Researcher: This site, on an Ig-like domain-containing protein from Microbacterium, sets greasy strand residues beside both acidic and basic loops. A nanobody has to cover the first while accommodating both charges.

The target is: MLRALDPAESPASDAYRVPWHVDRDDPAHPLIVNESPDALTYVRIHVADGDHAPDRESWGRMGPGESRELCLCGCDLDDTTVTITWFRADGELEWAWAFVL

The starting nanobody is: QVQLVESGGGLVQAGGSLRLSCAASGRISRFIFTAWFRQAPGKEREFVAAVIANSPNQYADSVKGRFTISRDNAKNTVFLQMNSLKPEDTAVYYCAAGKETGNFVRESDAEYWGQGTQVTVSS

Predicted complex (target, then binder):
């Protein structure tokens, strides 16, 4: 369930599917993949590591199938949360999705 | 893999309180969220409350003001304090957790589930 939709009224059939896949084979260097058929824009990565202020990386445009590696080498992975924010190519709404390793 | 074990269910009169616990065999900080769902007989399982990393807790409208979810990392446990219980709260309560979620926790985001604990509120 993503931010732009009202989950109580139209949950599954019209819901925008999460475009992301996270490959955790190396949790300190997860691979983030846009598995959707659409380009995603203004992609930003927010990393919160314990009490530290979240770091932000700007990844810009990610086309279908494109992947990028996130380096978390200096982070305490047990206390790290990652949030991805983005827009759809034609959309005005900012979407958010969060995960742990 | 991670196991979730609920406890604290039981029989209580309307207006009473119960505190449910969800103990994790692994660290609960390895989840982006831990949540409670419930299922009454003949009904679909519904969201109750969630604690989410770096985000405000979430509550179903039907329980706001009466239920409080909290997390104790030292005890590796999530609690659901249920006050002012009503017969409509009668259900099996399930603890669930996942490593990924959008703005709102959905049942489909849950990767790990407990076995459930029965809560029965008599009128």
């Amino acid at each position: 369930m993503l931010r732009a939709l009202d989950p109580a009224e139209s949950p599954a059939s019209d819901a925008y599917r999460v475009p992301w896949h996270v490959d955790r084979d190396d949790p300190a260097h997860p691979l983030i993949v846009n598995e959707s058929p659409d380009a995603l824009t203004y992609v930003r990565i927010h990393v919160a590591d314990g009490d530290h202020a979240p770091d932000r990386e700007s990844w810009g445009r990610m086309g279908p199938g494109e992947s990028r590696e996130l380096c978390l080498c200096g982070c305490d992975l047990d206390d790290t949360t990652v949030t991805i924010t983005w827009f759809r190519a034609d959309g005005e709404l900012e979407w958010a999705w969060a995960f742990v390793l | 893999q991670v196991q979730l074990v609920e406890s604290g269910g039981g029989l209580v009169q309307a207006g009473g309180s119960l505190r449910l616990s969800c103990a994790a065999s692994g660290r609960i900080s390895r989840f982006i969220f831990t949540a409670w769902f419930r299922q009454a007989p003949g009904k679909e399982r519904e969201f109750v409350a969630a604690v989410i990393a770096n985000s405000p807790n979430q509550y179903a409208d039907s329980v706001k003001g009466r239920f409080t979810i909290s997390r104790d990392n030292a005890k590796n446990t999530v609690f659901l304090q249920m006050n002012s219980l009503k017969p409509e709260d009668t259900a099996v309560y399930y603890c669930a957790a996942g490593k990924e979620t959008g703005n709102f926790v959905r049942e489909s985001d849950a990767e790990y589930w407990g076995q459930g604990t029965q809560v029965t509120v008599s009128s």

Modeller: All structures and binding effects here are predicted, not measured. Numbering runs sequentially along each chain, not by an antibody scheme. Mutations are always the binder's, and each step is compared with the baseline, the best design so far.

Researcher: Take R30Y/T101P/G102M. Arg30 in CDR1 forms a salt bridge with target Asp78. In CDR3, Thr101 pairs backbones with target Ala98, and Gly102 grazes target Ala96 and Trp97. Does this gain or lose affinity?

Modeller: It is predicted to lose heavily, with no dependable bound arrangement. Proline lacks an amide hydrogen and tyrosine a charge, so either could break a contact.

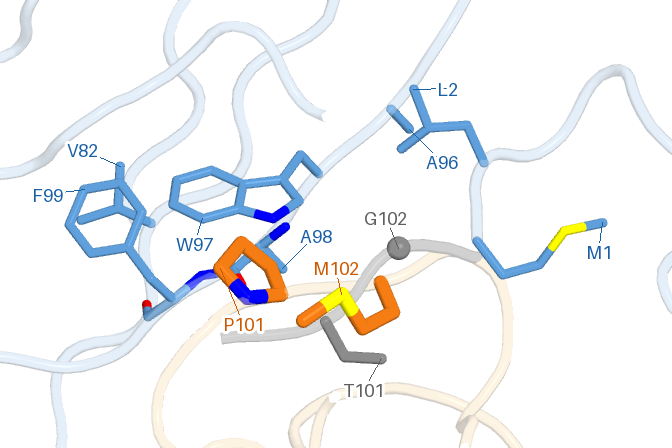
T101P/G102M overlaid on the baseline pose near target Ala96 to Phe99, with old side chains gray, new ones orange and target residues blue. Throughout, dashed lines are the polar contacts of just the one model drawn; the description keeps to bonds found in a majority of the models.

Researcher: Does I32Y/N54S/R106L cost us anything? Ile32 lies against target Thr81, Ala98, Phe99 and Val100, Asn54 in CDR2 hydrogen-bonds to that threonine, and Arg106 has no lasting contact.

Modeller: Yes, much predicted binding is lost, and placement becomes uncertain. Tyrosine may be too bulky for that patch, though it isn't tested alone.

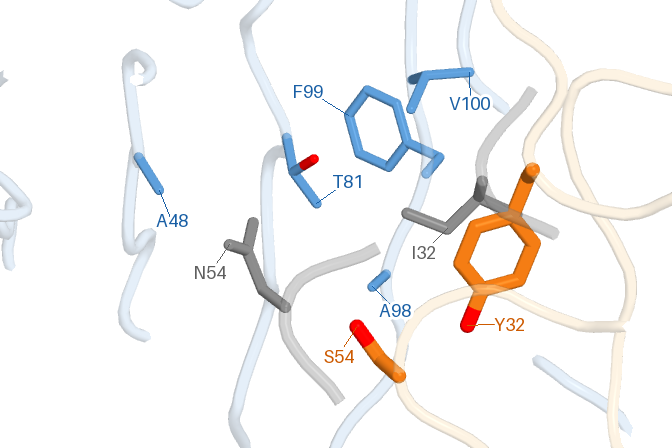
I32Y/N54S beside target Thr81, Ala98, Phe99 and Val100.

Researcher: What's the likely effect of S29Y/R30V/K99M? Ser29 and Arg30 engage target Asp78, while Lys99 rests on target Val100 and pairs with its backbone.

Modeller: Likely a large loss, with no reliable complex modelled. Removing positive charge near the target's Asp78 and C-terminal end may contribute.

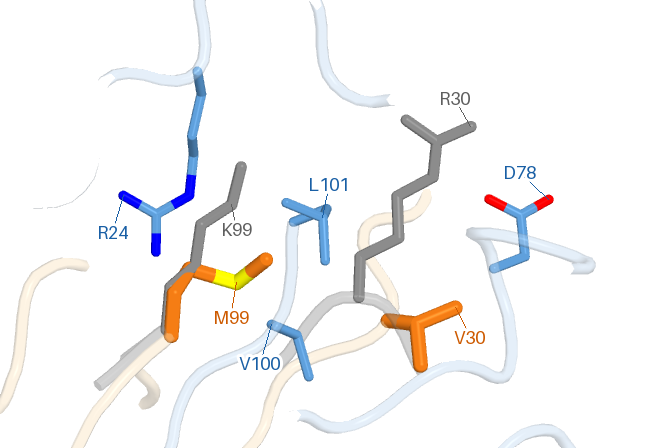
K99M/R30V overlaid on the baseline pose near target Arg24, Asp78 and Val100.

Researcher: What happens with K99R alone, at that same contact with target Val100?

Modeller: Predicted binding improves, so K99R enters the baseline. Arg99 keeps the Val100 contacts and also lies against target Arg24, while binder Phe104 reaches target Arg3. Arginines can stack their flat guanidinium groups, so added packing may outweigh the repulsion.

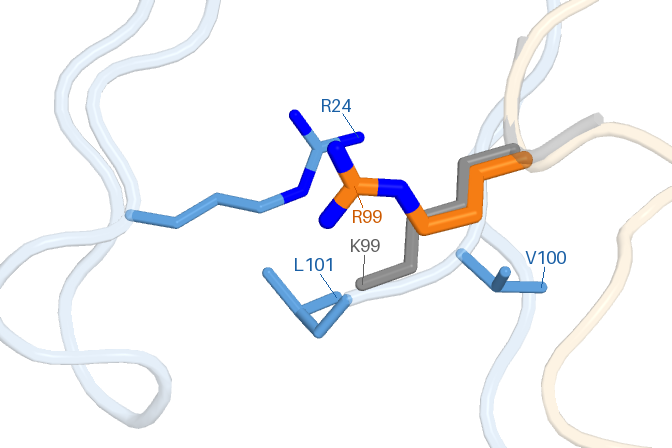
K99R beside target Arg24, Val100 and Leu101.

Researcher: How does R27Y/A53Y/T101Y affect the bound state? Arg27 bridges to target Asp78, Ala53 brushes target Thr81, and Thr101 pairs with target Ala98.

Modeller: It is destabilised in the prediction. Tyr53 leans on Thr81 and Tyr101 keeps the pairing, but Tyr27 loses contact, and binder Asn54 and Asn103 lose hydrogen bonds. The new contacts apparently don't compensate.

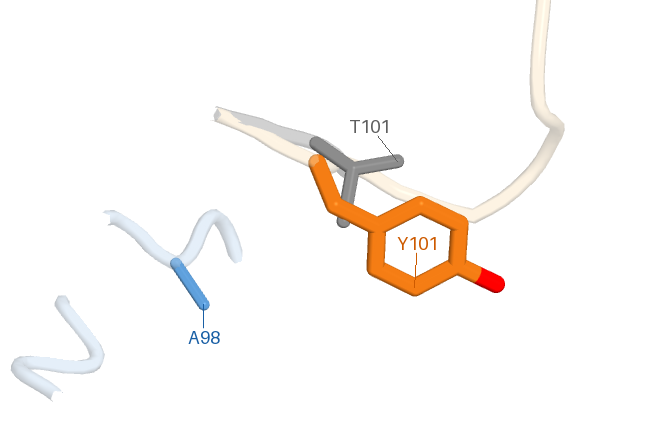
T101Y beside target Ala98.

Researcher: Imagine the baseline with I32M/N54G/T101Q, changing the residue over target Ala98 to Val100, the hydrogen bond to target Thr81 and the backbone partner of Ala98. How would affinity compare?

Modeller: Predicted affinity is higher, and all three carry forward. Met32 covers the same patch, Gln101 keeps the pairing and Gly54 gives up its bond. Binder Ser29 and Arg30 make new hydrogen bonds to target Asp78. Flexible methionine may fit better, but no single mutation can take the credit.

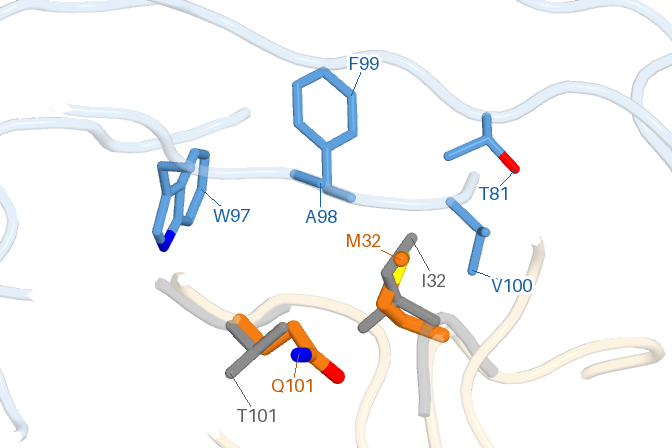
I32M/T101Q against target Thr81 and Trp97 to Val100.

Researcher: Does F31M/M32F/R99A gain or lose affinity? Phe31 skims target Val100, Met32 covers the hydrophobic patch, and Arg99 contacts target Arg24 and Val100.

Modeller: It loses greatly in the prediction, which finds no convincing placement. Alanine cannot reproduce arginine's packing, and a rigid ring at 32 may crowd the strand.

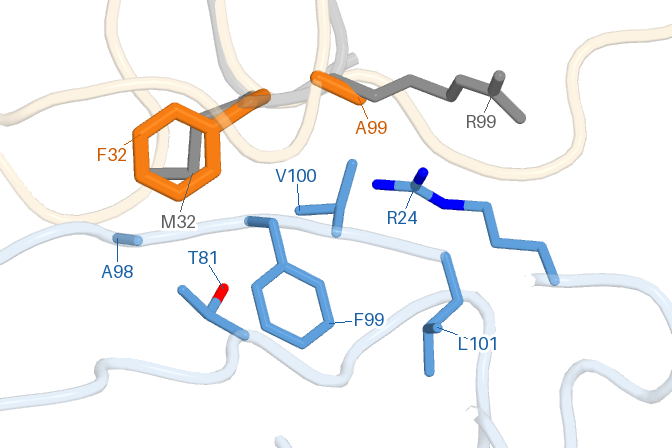
M32F/R99A overlaid on the baseline pose near target Arg24 and Ala98 to Leu101.

Researcher: Does N103Q cost anything? Asn103 hydrogen-bonds to target Ala4 and Asp6.

Modeller: No, predicted binding holds, and the baseline stays. The longer Gln103 only brushes that stretch and target Ala96, suggesting those bonds contribute little overall.

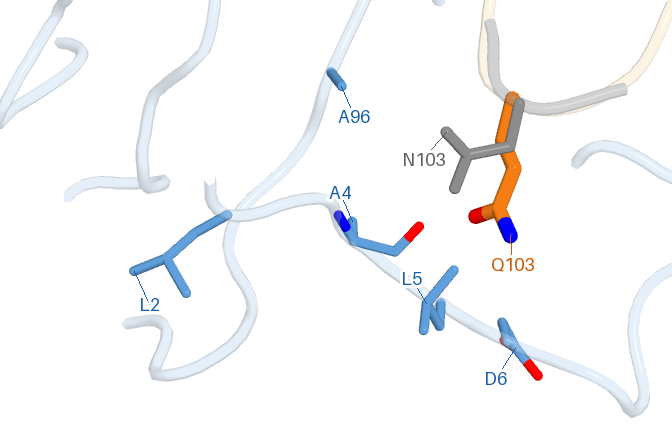
N103Q near target Ala4, Leu5, Asp6 and Ala96.

Researcher: What's the likely effect of F31S? Phe31 makes only glancing contact with target Val100.

Modeller: Likely a large loss, with no trustworthy bound structure. So light a contact doesn't explain that. Position 31 may help shape CDR1, in a way small, polar serine cannot.

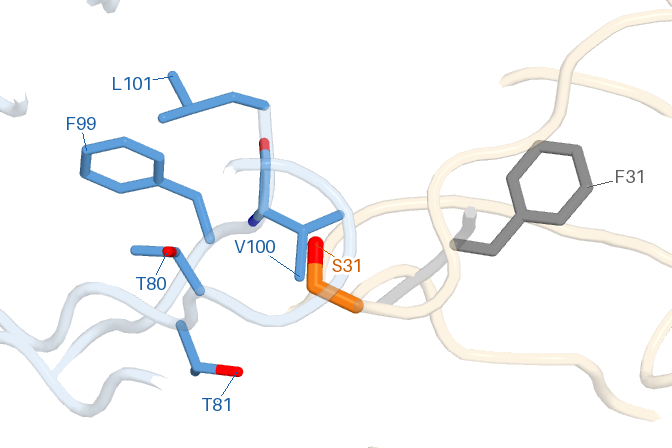
F31S overlaid on the baseline pose near target Thr81, Phe99 and Val100.

Researcher: What happens with S29E/F31G/A53V? Ser29 hydrogen-bonds to target Asp78, while Phe31 and Ala53 graze target Val100 and Thr81 respectively.

Modeller: Binding probably deteriorates sharply, and the modelled placement is unreliable. Glycine could loosen CDR1, and glutamate could repel Asp78.

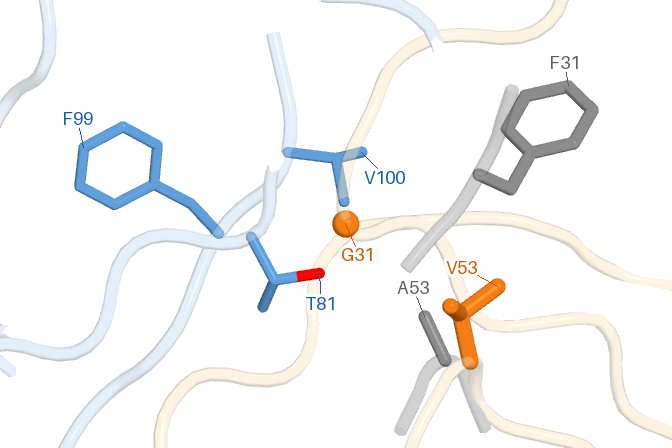
A53V/F31G overlaid on the baseline pose near target Thr81, Phe99 and Val100.

Researcher: How would you characterise S55R/G102P/N103Q? Ser55 has no stable contact, Gly102 skims target Asp6, Ala96 and Trp97, and Asn103 bonds to target Ala4 and Asp6.

Modeller: The modelled complex is stabilised, and this becomes the baseline. The nanobody shifts, leaving Arg55 and Pro102 without steady contacts and Gln103 grazing target Ala15 and Tyr16. Binder Arg30 trades its hydrogen bond for a salt bridge with target Asp78, and Ser29 lets go. Binder Arg99 and Gln101 gain hydrogen bonds to target Leu101 and Trp97 respectively. Proline may stiffen CDR3 helpfully, but its effect isn't isolated.

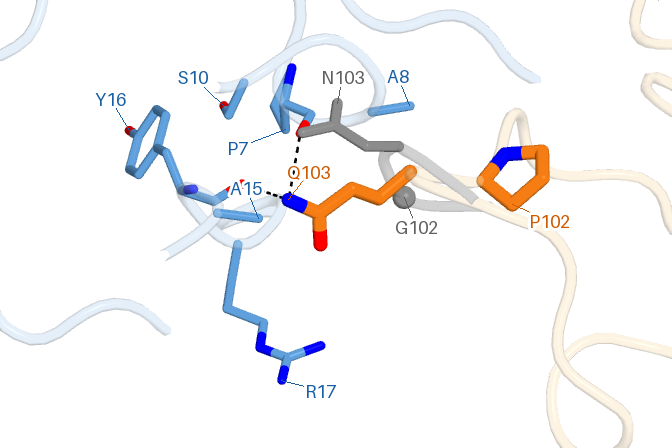
N103Q/G102P near target Ala15, Tyr16 and Arg17, with the old binder overlaid on the new pose.

Researcher: Imagine adding R30I/R99K/F104L. Arg30 bridges to target Asp78, Arg99 contacts target Arg24, Val100 and Leu101, and Phe104 has no steady partner. How would affinity compare?

Modeller: Predicted affinity is lower. Ile30 touches Asp78 without pairing charges, and Leu104 grazes target Asp6. Lys99 keeps the hydrogen bonds but loses Arg24, a plausible cause given the earlier preference for arginine.

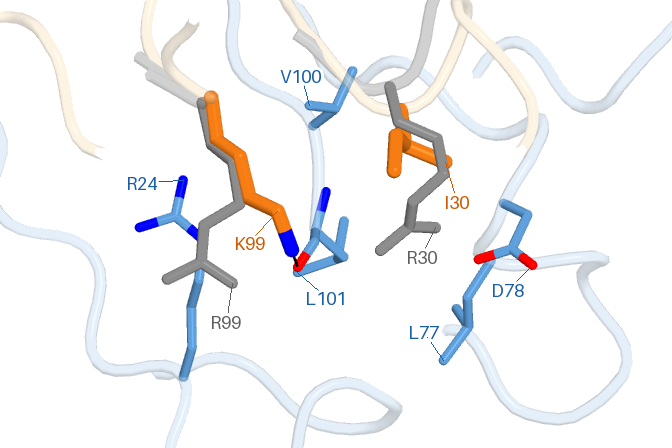
R99K/R30I beside target Arg24, Asp78, Val100 and Leu101.

Researcher: Does R30F alone, replacing that bridge to target Asp78, gain or lose affinity?

Modeller: It loses predicted affinity. Phe30 only skims target Asp79, Thr81 and Val100, and the nanobody shifts, with its Arg27 taking over Asp78. The ring seems a poor fit for this acidic loop.

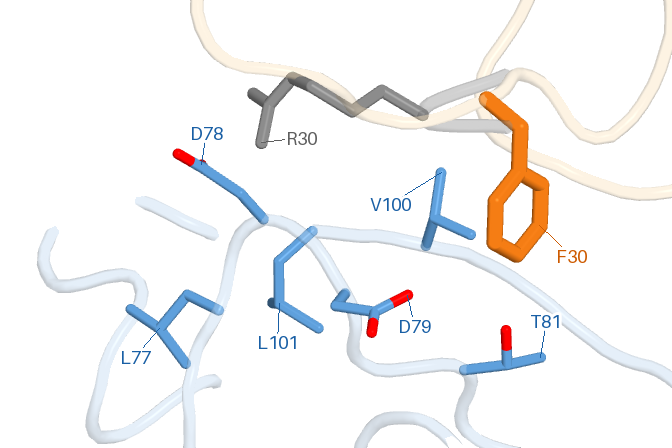
R30F near target Asp78, Asp79, Thr81 and Val100.

Researcher: Does S29D/F31L/R99T cost anything? Ser29 and Phe31 brush target Val100, and Arg99 spans target Arg24, Val100 and Leu101.

Modeller: Yes, the predicted loss is large, with no credible docking. Threonine probably lacks arginine's reach, and aspartate brings negative charge near an acidic loop, but the causes can't be separated.

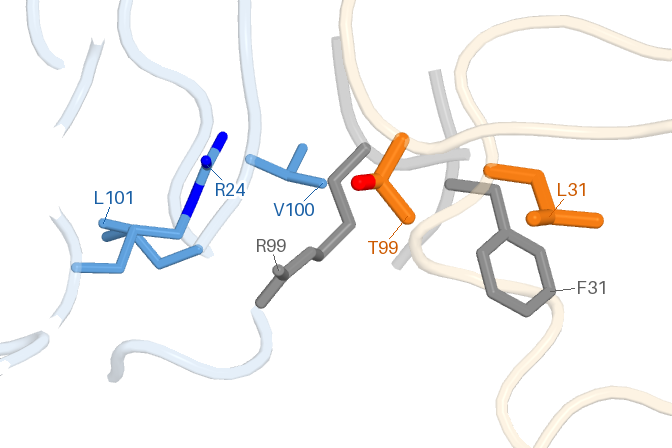
R99T/F31L overlaid on the baseline pose near target Arg24, Val100 and Leu101.

Researcher: What's the likely effect of R30K/R55K/E100L? Arg30 pairs with target Asp78, and Arg55 is free. Glu100 bridges to target Arg24 and lies against target Trp97 and Phe99.

Modeller: Likely a large loss. The nanobody shifts, Lys30 switches to target Asp79 and Lys55 stays free. Leu100 keeps the aromatic contacts but leaves Arg24 to binder Glu111. Losing the original charge pair is a plausible cause, though not isolated.

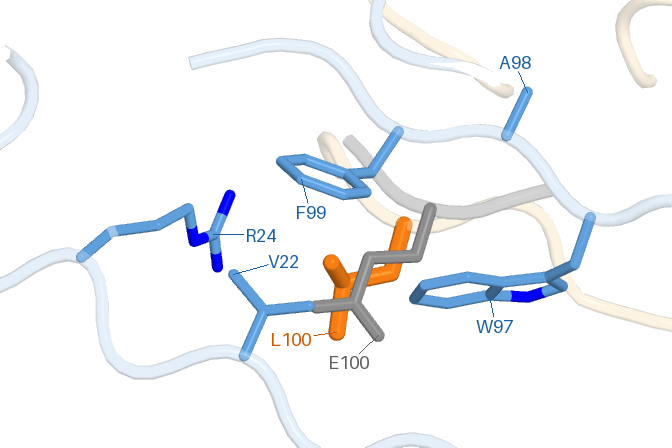
E100L beside target Arg24, Trp97 and Phe99.

Researcher: What happens with R30I/F31P/F104I? Again, Arg30 bridges to target Asp78, Phe31 grazes target Val100 and Phe104 is unengaged.

Modeller: Binding probably stays level, so the baseline stands. Ile30 and Pro31 touch lightly, and Ile104 stays free. Binder Ser29 gains a hydrogen bond to target Leu77 and contact with Val100, perhaps offsetting the lost bridge. Proline may preserve the loop's shape without an aromatic ring.

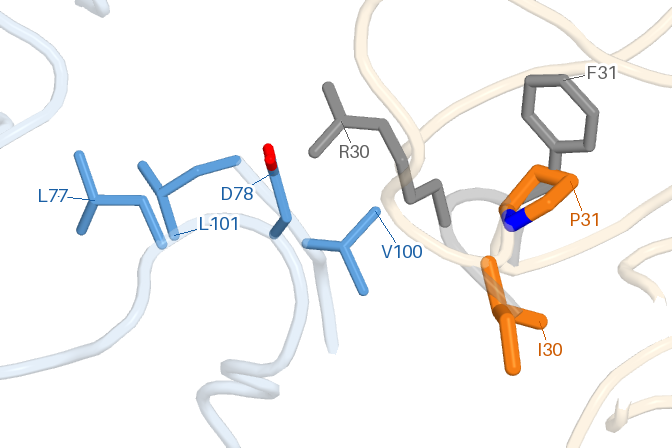
R30I/F31P near target Leu77, Asp78 and Val100.

Researcher: How does S29G/R55K/F104M affect the bound state? Ser29 skims target Val100, and the other two have no lasting contacts.

Modeller: Its predicted stability is essentially unaltered despite a shift, and the baseline stays. None of the new residues holds a contact, which suggests these positions are peripheral here.

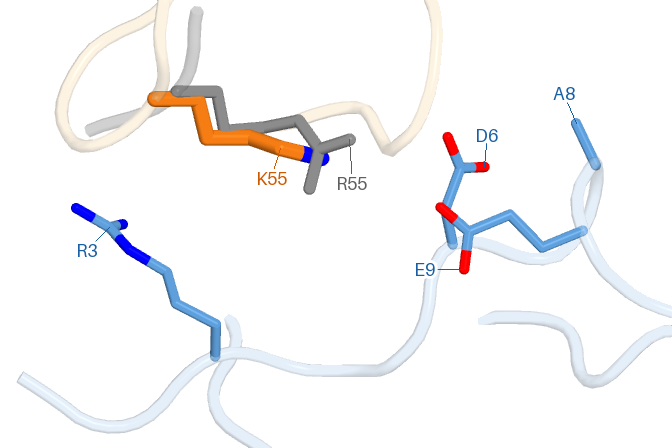
R55K near target Arg3, Asp6, Ala8 and Glu9.

Researcher: Imagine only Q103N, where Gln103 brushes target Ala15 and Tyr16. How would affinity compare?

Modeller: Predicted affinity is comparable, so Gln103 stays. Asn103 settles against target Leu5 and Asp6, and either amide seems to serve.

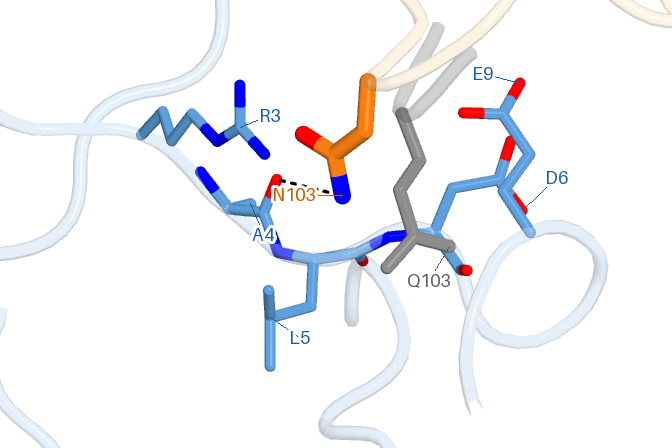
Q103N near target Leu5 and Asp6, with the old binder overlaid on the new pose.

Researcher: Which design is best overall, and what does this target want?

Modeller: The best carries I32M/N54G/S55R/K99R/T101Q/G102P/N103Q. It is predicted to bind far better than the start, with a confidently modelled interface.

Its sequence is: QVQLVESGGGLVQAGGSLRLSCAASGRISRFMFTAWFRQAPGKEREFVAAVIAGRPNQYADSVKGRFTISRDNAKNTVFLQMNSLKPEDTAVYYCAAGREQPQFVRESDAEYWGQGTQVTVSS

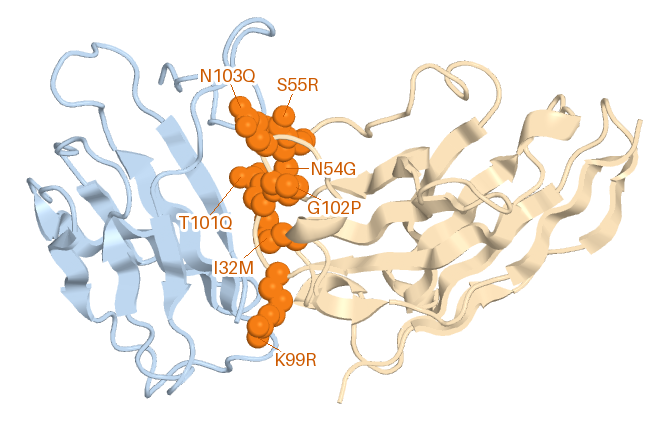
The final complex, with the target pale blue, the binder pale orange and changed side chains as orange spheres.

Modeller: The predictions favor a CDR3 that pairs backbones with the target's Trp97 to Leu101 stretch, through binder positions 99 and 101. They favor arginine at 99 against target Arg24 and Val100, glutamate at 100 to pair with Arg24, and glutamine at 101 followed by proline. In CDR1, they favor a flexible hydrophobe such as Met32 over target Ala98 to Val100, and Arg30 facing target Asp78, although that bridge can be replaced. Position 31 accepts phenylalanine or, in one combination, proline, while 55, 103 and 104 look tolerant.

They disfavor phenylalanine at 30 and serine at 31. On weaker evidence, from combined mutations, they also disfavor aromatics at 32, acids at 29, uncharged residues at 99, leucine at 100 and proline at 101.